Biochemist: Here are the two sequences.

The target, a glyoxalase-like domain-containing protein: MTTEGIDAVFLTTHNWGKAAGFFQALGYELDFETDHHSGQLRSRSGPTVFVAEVPADQEPQARMVLKVPDEEAFRARPGVEVVTPFEDTHYGTREMTVRDPDGRLWSLQAPGKG

The starting minibinder, 69 residues long: GRSLEEKYEIVRAVVQFAEFFGLSDRELRRMIEPSIDWTDETFLRLARAFAERGDDGLLARLARIFARQ

The two are predicted to dock like this:
């Protein structure tokens, strides 16, 4: 069993309005906007993008979520650096964190146990 | 006003964002509270939606997030 690919991207920005405008100019639509300089963008298909404003002294960052449809069938191959094995998140999923060869963290998200 | 489903999606996305980027409960509250009109009914409906998804930890965190400073 492998992942089903990128399911979501989480970005920080210095200016919500400009970031949202950038994605809309590329054909994304606003799924929702919070009342705190953040929101979610979605194209016709593909992963969602959530963007939130952070102070100007923080470099913009990105975190990517890979979809794992079934935690119990998933096995990371021996070459994958697992930072944290599957554990419960506070938003209803199971999450494994892995590190790529350049040191980036990836969130592998599976459905919560229910 | 926002639908219950939109409120659910906002809370879920913001909590996930906060965990990825290490936001405190206070910072997380600042992101959520303006977008949600918290009534007893709204809280109970969101709690039911999260519980149906196995999100008992989120319920505990929401209760802490909305505690007074």
């Amino acid at each position: 069993m492998t992942t089903e690919g990128i399911d979501a991207v989480f970005l920080t920005t210095h200016n919500w309005g400009k970031a949202a405008g950038f994605f809309q100019a590329l054909g994304y639509e606003l799924d929702f906007e919070t009342d705190h300089h953040s929101g979610q963008l979605r194209s016709r298909s593909g992963p969602t993008v959530f963007v939130a404003e952070v102070p100007a002294d923080q470099e913009p960052q990105a975190r990517m979520v890979l979809k794992v449809p079934d935690e119990e069938a998933f096995r990371a191959r021996p070459g994958v650096e697992v930072v944290t094995p599957f554990e419960d998140t506070h938003y209803g999923t199971r999450e494994m964190t892995v590190r790529d060869p350049d040191g980036r963290l990836w969130s592998l998200q599976a459905p919560g146990k229910g | 006003g926002r639908s219950l489903e939109e409120k659910y999606e906002i809370v879920r996305a913001v909590v996930q964002f906060a965990e990825f980027f290490g936001l405190s409960d206070r910072e997380l509250r600042r992101m959520i509270e303006p977008s949600i009109d918290w009534t007893d009914e709204t809280f109970l409906r969101l709690a039911r939606a999260f519980a149906e998804r196995g999100d008992d930890g989120l319920l505990a965190r929401l209760a802490r997030i909305f505690a007074r400073q």

What does the site look like?

Structural biologist: The binder's first helix lies across target strands bearing F10, F32 and F50, beside a loop carrying H90, Y91 and G92. Its second helix meets the target's D35 and H36. Every structure and outcome here is a prediction, with no measured affinity behind it.

Biochemist: The first trial is R2Y+Q16R+F17N. Binder R2 hydrogen-bonds to the backbone of target E33 and forms a salt bridge with D35. Binder Q16 rests on target F10 and Y91, and binder F17 on F10, T12, F50 and A52. What happens to the strength of the complex?

Structural biologist: It is predicted to weaken greatly, and no reliable pose emerges. Putting polar asparagine on a hydrophobic patch is a plausible cause, but the mutations cannot be separated.

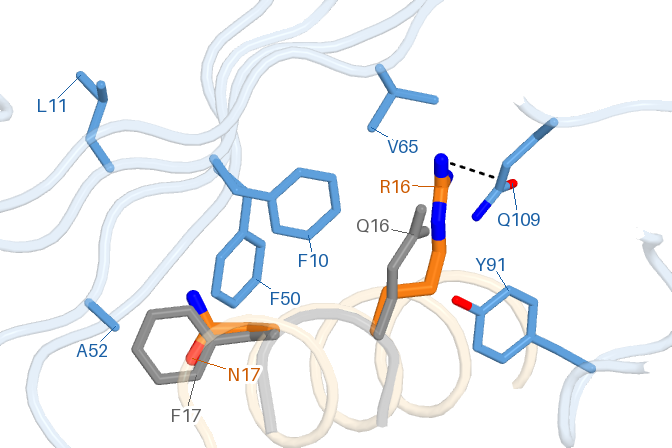
Binder F17N and Q16R near target F10, F50, A52 and Y91, with old side chains gray, new ones orange and target residues blue. Each close-up shows one of several predicted models, with close polar atoms joined by dashes; some don't hold up in repeat predictions, and the text doesn't count them.

Biochemist: Suppose S35A+D55N were present. Binder S35 and D55 hydrogen-bond to the backbones of target D35 and G92, respectively. Would it be a poorer binder?

Structural biologist: No, it is predicted to be about as good. A35 packs against target T34, and N55 bonds to the backbones of Y91 and G92, while binder R12 loses its bond to Y91. The exchanges may cancel.

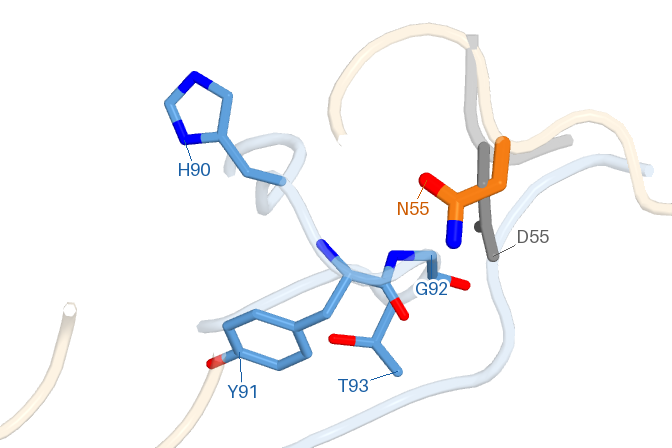
Binder D55N beside target Y91 and G92.

Biochemist: Binder V14 sits against target F50. Is V14W worth synthesizing for tighter binding?

Structural biologist: No, it is expected to bind worse. Tryptophan reaches target F32 and G39 as well as F50, but binder R2 loses its links to E33 and D35. So large a ring may shift the helix.

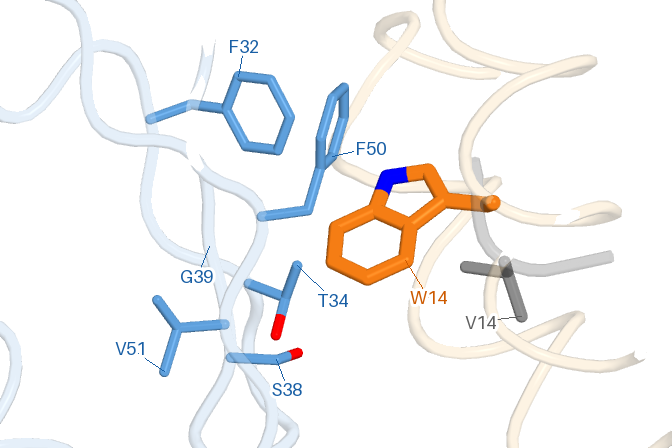
Binder V14W among target F32, G39 and F50.

Biochemist: Binder E19 hydrogen-bonds to target H90 and packs against H90 and Y91. Does binding rise after E19D?

Structural biologist: No, predicted binding stays flat. Aspartate keeps those contacts, so the shorter acid apparently reaches well enough.

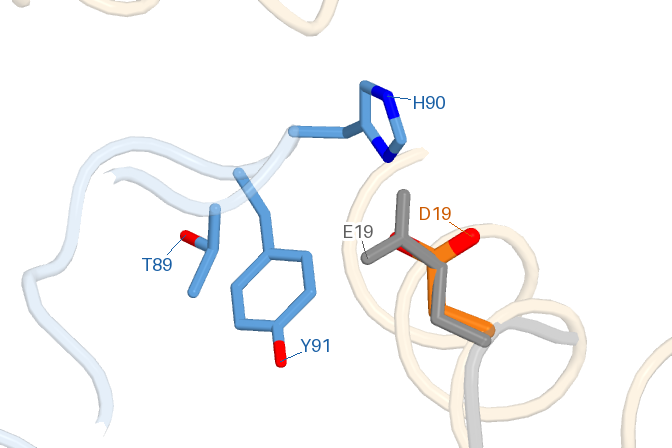
Binder E19D beside target H90 and Y91.

Biochemist: If the incumbent, still the starting design, acquires D55E at the residue bonded to target G92's backbone, which way does binding move?

Structural biologist: Probably nowhere, by prediction. E55 lies against target Y91 and G92 without that hydrogen bond, suggesting the bond contributes little.

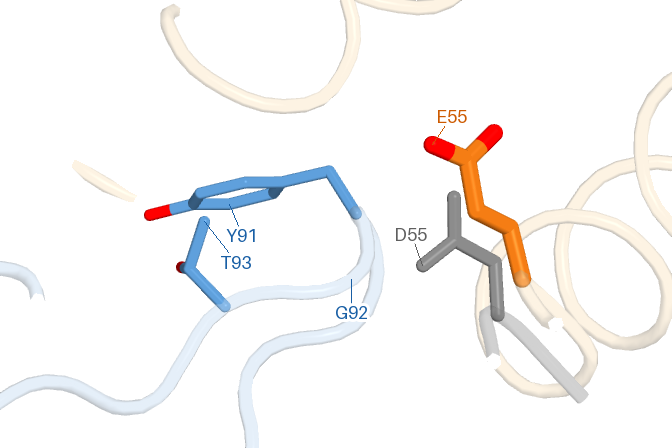
Binder D55E near target Y91 and G92.

Biochemist: Q16G+E19K+M31V changes binder residues touching target F10 and Y91, H90 and Y91, and H36, respectively. Gain, loss or neutral?

Structural biologist: A large predicted loss, with no trustworthy pose. Glycine may destabilize the helix, and lysine reverses the charge beside target H90, but neither is tested alone.

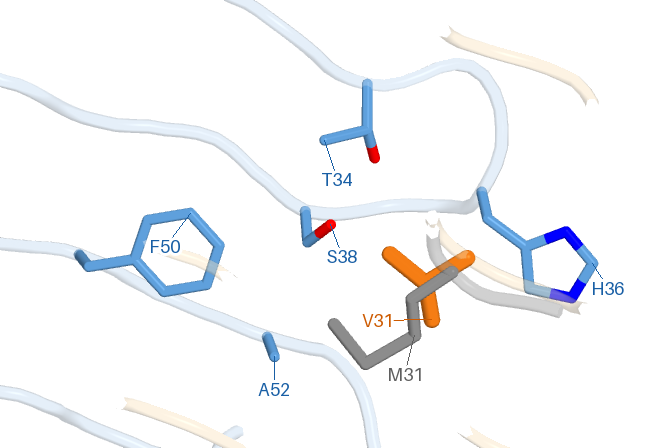
Binder M31V near target T34 and H36.

Biochemist: Next is R2Q+E19D+F20W. Binder R2 holds target E33 and D35, and binder E19 holds H90. Binder F20 packs against target F10, R63, V65 and S107, with a backbone hydrogen bond to R63. What does this do to the complex?

Structural biologist: It weakens it sharply in the prediction, leaving the placement uncertain. E19D alone is tolerated, so suspicion falls on the removal of R2's charge, crowding by tryptophan, or both.

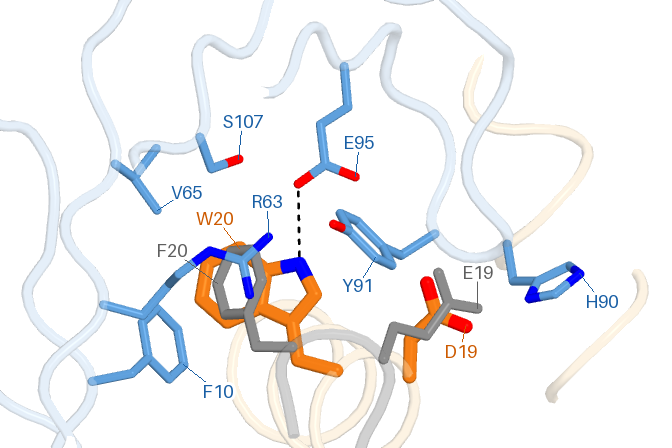
Binder F20W and E19D with target F10, R63, V65 and H90.

Biochemist: Suppose we have E19Y+F21S+R30L. Binder E19 bonds to target H90, binder F21 nestles among target F10, T12, Q61 and R63, and binder R30 grazes H36. Is that a poorer binder?

Structural biologist: Yes, it is predicted to be poorer, and its pose is unresolved. Serine could leave F21's niche empty, though the other mutations may contribute.

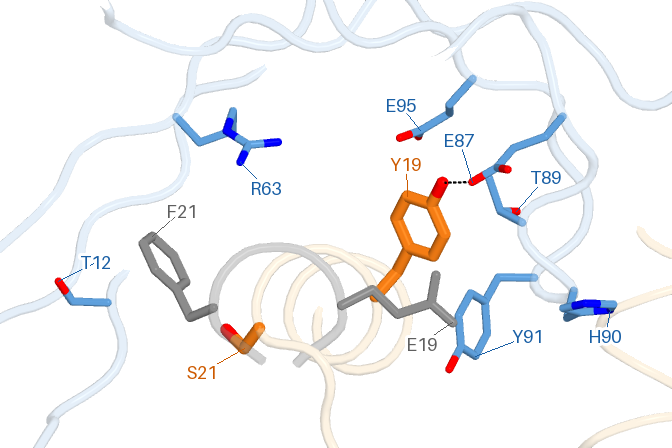
Binder E19Y and F21S with target T12, R63, H90 and Y91.

Biochemist: Is E6N+F21Y+L58V worth making? Binder E6 rests on target F32, binder F21 occupies that same niche, and binder L58 brushes target H90 and Y91.

Structural biologist: No, its computed binding is worse, with no dependable pose to inspect. Tyrosine's hydroxyl may fit the niche badly, but this trial cannot single it out.

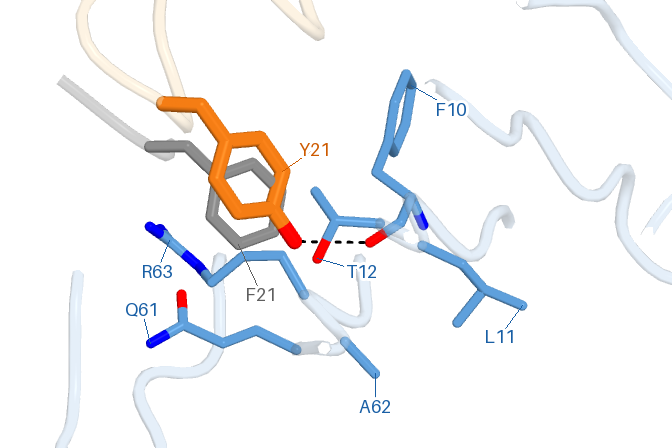
Binder F21Y near target F10, T12, Q61 and R63.

Biochemist: Does binding rise after R30P+D55G? Binder R30 only skims target H36, and binder D55 bonds to G92.

Structural biologist: No, it stays level in the prediction. P30 packs against target H36, G55 makes only glancing contacts, and binder R12 loses its bond to Y91. Both mutated positions seem peripheral.

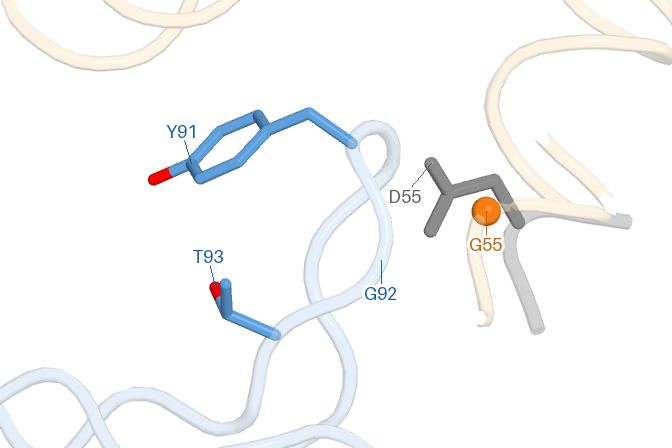
Binder D55G near target Y91 and G92.

Biochemist: Which way does binding move if the incumbent acquires E19S+R30I, replacing the hydrogen-bond partner of target H90 and the arginine grazing H36?

Structural biologist: It is expected to stay put. S19 keeps only the packing against target Y91, and I30 settles against H36. Either the H90 bond is dispensable or the new packing offsets its loss.

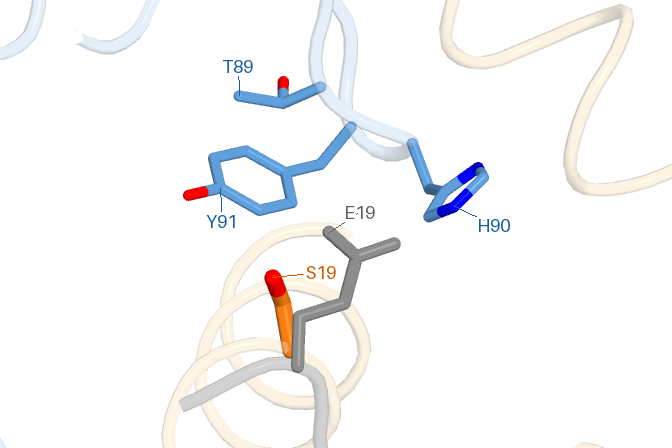
Binder E19S beside target H90 and Y91.

Biochemist: How would you label P34S+G57A+R61K? Binder P34 lies against target D35, while binder G57 and R61, in the fourth helix, scarcely reach H90.

Structural biologist: A predicted gain, and this becomes the incumbent. S34 hydrogen-bonds to target H36, including backbone to backbone, and A57 and K61 both pack against H90. Elsewhere, binder Q16 gains a bond to target Q109, while V14 loosens from F50. Replacing proline frees a backbone NH and alanine favors a helix, so either could help, but the credit belongs to the set.

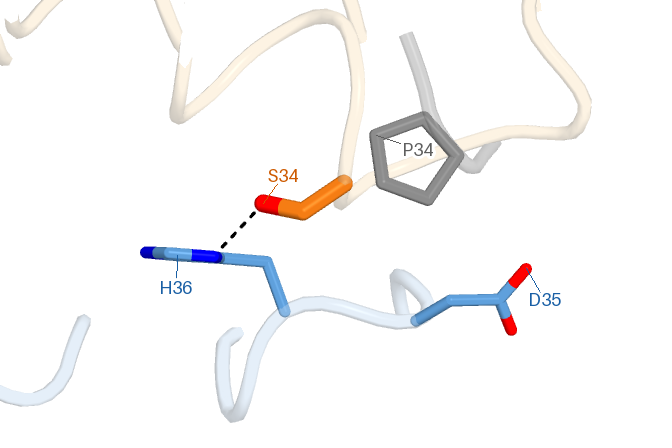
Binder P34S beside target D35 and H36.

Biochemist: On that incumbent, consider E6Q+S34A+S35A. Binder E6 touches target F32, binder S34 bonds to H36, and binder S35 contacts T34 and the backbone of D35. What happens to the strength of the complex?

Structural biologist: It is predicted to weaken. Q6 has no persistent contact, the alanines pack without the serines' hydrogen bonds, and binder R2 loses its salt bridge to target D35. Losing polar contacts around this loop may be the cost, although S35A is tolerated earlier alongside D55N.

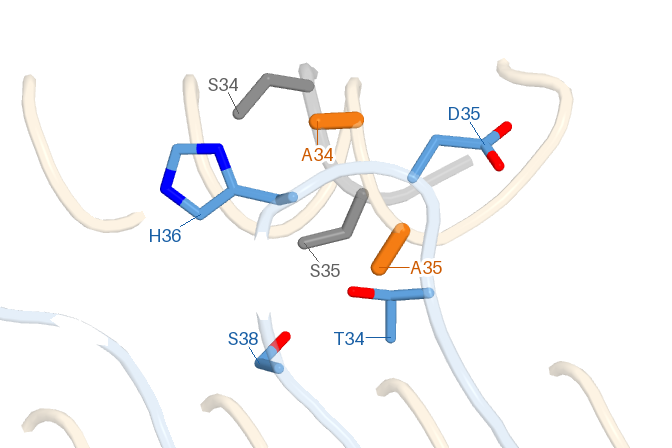
Binder S34A and S35A along target T34, D35 and H36.

Biochemist: Suppose the incumbent has E19Q+F21Y. Binder E19 contacts target H90 and Y91, and binder F21 contacts F10, T12, Q61, A62 and R63. Would it bind more poorly?

Structural biologist: Yes, far more poorly by prediction. Q19 bonds to target H90's backbone and stays against Y91. Y21 bonds to target F10's backbone but packs only against T12, and the binder's R2, E6 and I10 lose contacts too. Since position 19 tolerates aspartate and serine, I suspect the hydroxyl displaces the ring, though F21Y never appears alone.

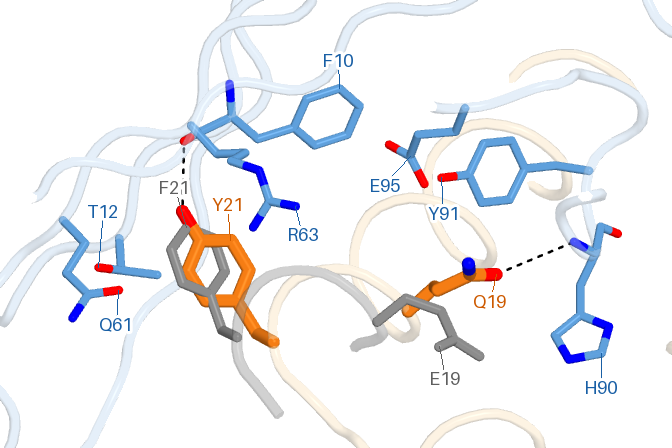
Binder F21Y and E19Q with target F10, T12, R63 and H90.

Biochemist: Binder E9 makes only slight contact with target F32. Is E9R worth synthesizing?

Structural biologist: Yes, likely worth it: predicted binding improves, and the incumbent takes it on. R9 forms a salt bridge with target D31 and packs against F32. Swapping an acid for a long, positive side chain near an aspartate probably outweighs the repulsion from nearby target R42.

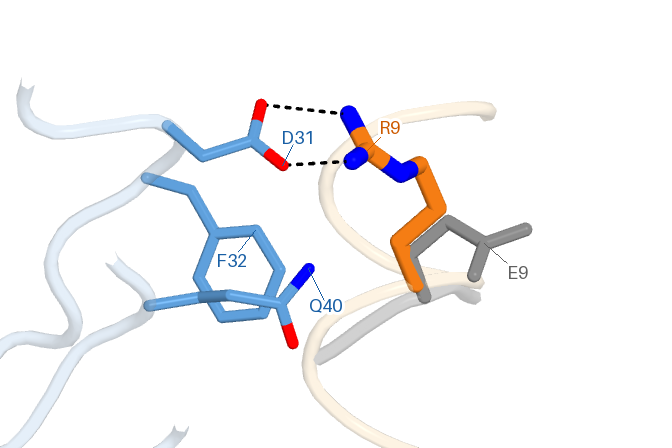
Binder E9R beside target D31 and F32.

Biochemist: Does binding rise after F21H+D55K? Binder F21 sits among target F10, T12, Q61 and R63, while binder D55 now just brushes G92.

Structural biologist: No, it is predicted to fall. H21 hardly reaches target T12 and Q61, and K55 merely skims Y91 and G92. Position 55 has been forgiving, so the smaller, more polar ring is the likelier cause.

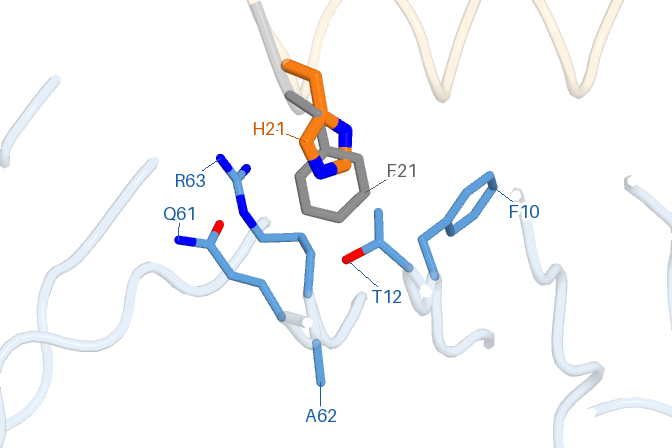
Binder F21H near target F10, T12, Q61 and R63.

Biochemist: If the incumbent acquires V14L+E19D, where does binding go? Binder V14 now only grazes target F50, and binder E19 contacts H90 and Y91.

Structural biologist: Upward, by prediction, and both mutations stay. L14 packs against target F50 and D19 keeps the glutamate's contacts, although binder S34 loses its hydrogen bonds to H36 and M31 its packing there. E19D is neutral on the starting design, which points to leucine filling a gap without tryptophan's bulk, but V14L is not tested alone.

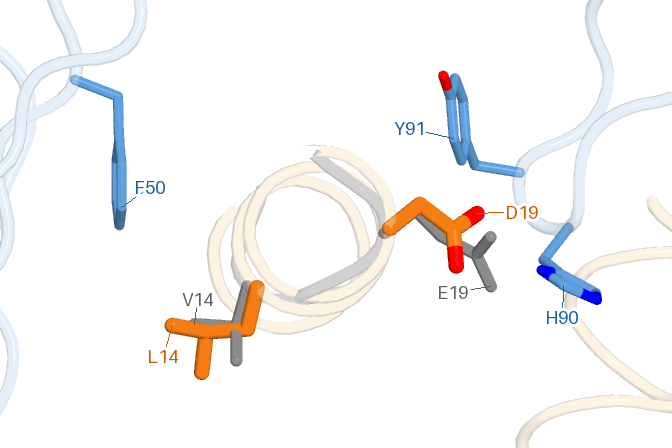
Binder V14L and E19D with target F50, H90 and Y91.

Biochemist: Which design is best overall?

Structural biologist: That one, carrying E9R+V14L+E19D+P34S+G57A+R61K. It is predicted to bind far better than the start, with a confidently modelled interface.

Its sequence: GRSLEEKYRIVRALVQFADFFGLSDRELRRMIESSIDWTDETFLRLARAFAERGDDALLAKLARIFARQ

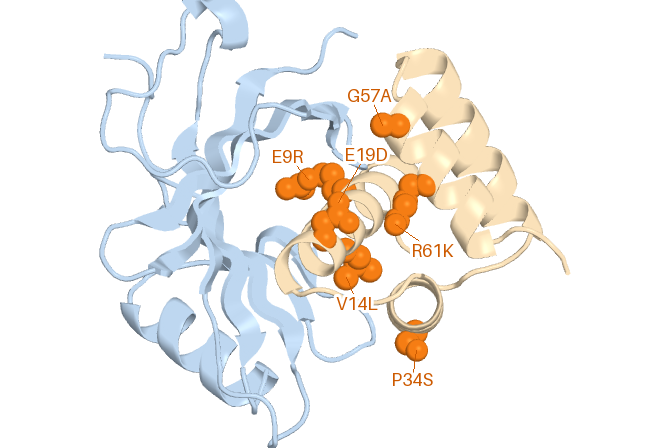
The final complex, with the target pale blue, the binder pale orange and side chains that differ from the start as orange spheres.

Biochemist: So what does this target want from a binder?

Structural biologist: The predictions favor a helix laying phenylalanines at binder positions 17, 20 and 21 around target F10, with a medium hydrophobic side chain such as L14 against F50. They favor arginines at binder positions 2 and 9, facing target D35 and D31. Around target H90 and Y91, the best design uses Q16, D19, A57 and K61, and against the T34 to H36 loop it uses serines at 34 and 35, though these are supported mainly in combination. Binder positions 30 and 55 look permissive, and 19 accepts either acid or, alongside R30I, serine.

The predictions argue against tryptophan at 14 and against replacing R2, Q16 or any of those phenylalanines, bearing in mind that those replacements all come with other mutations. Position 21 gives the most consistent warning: every design with serine, histidine or tyrosine there is predicted to bind worse.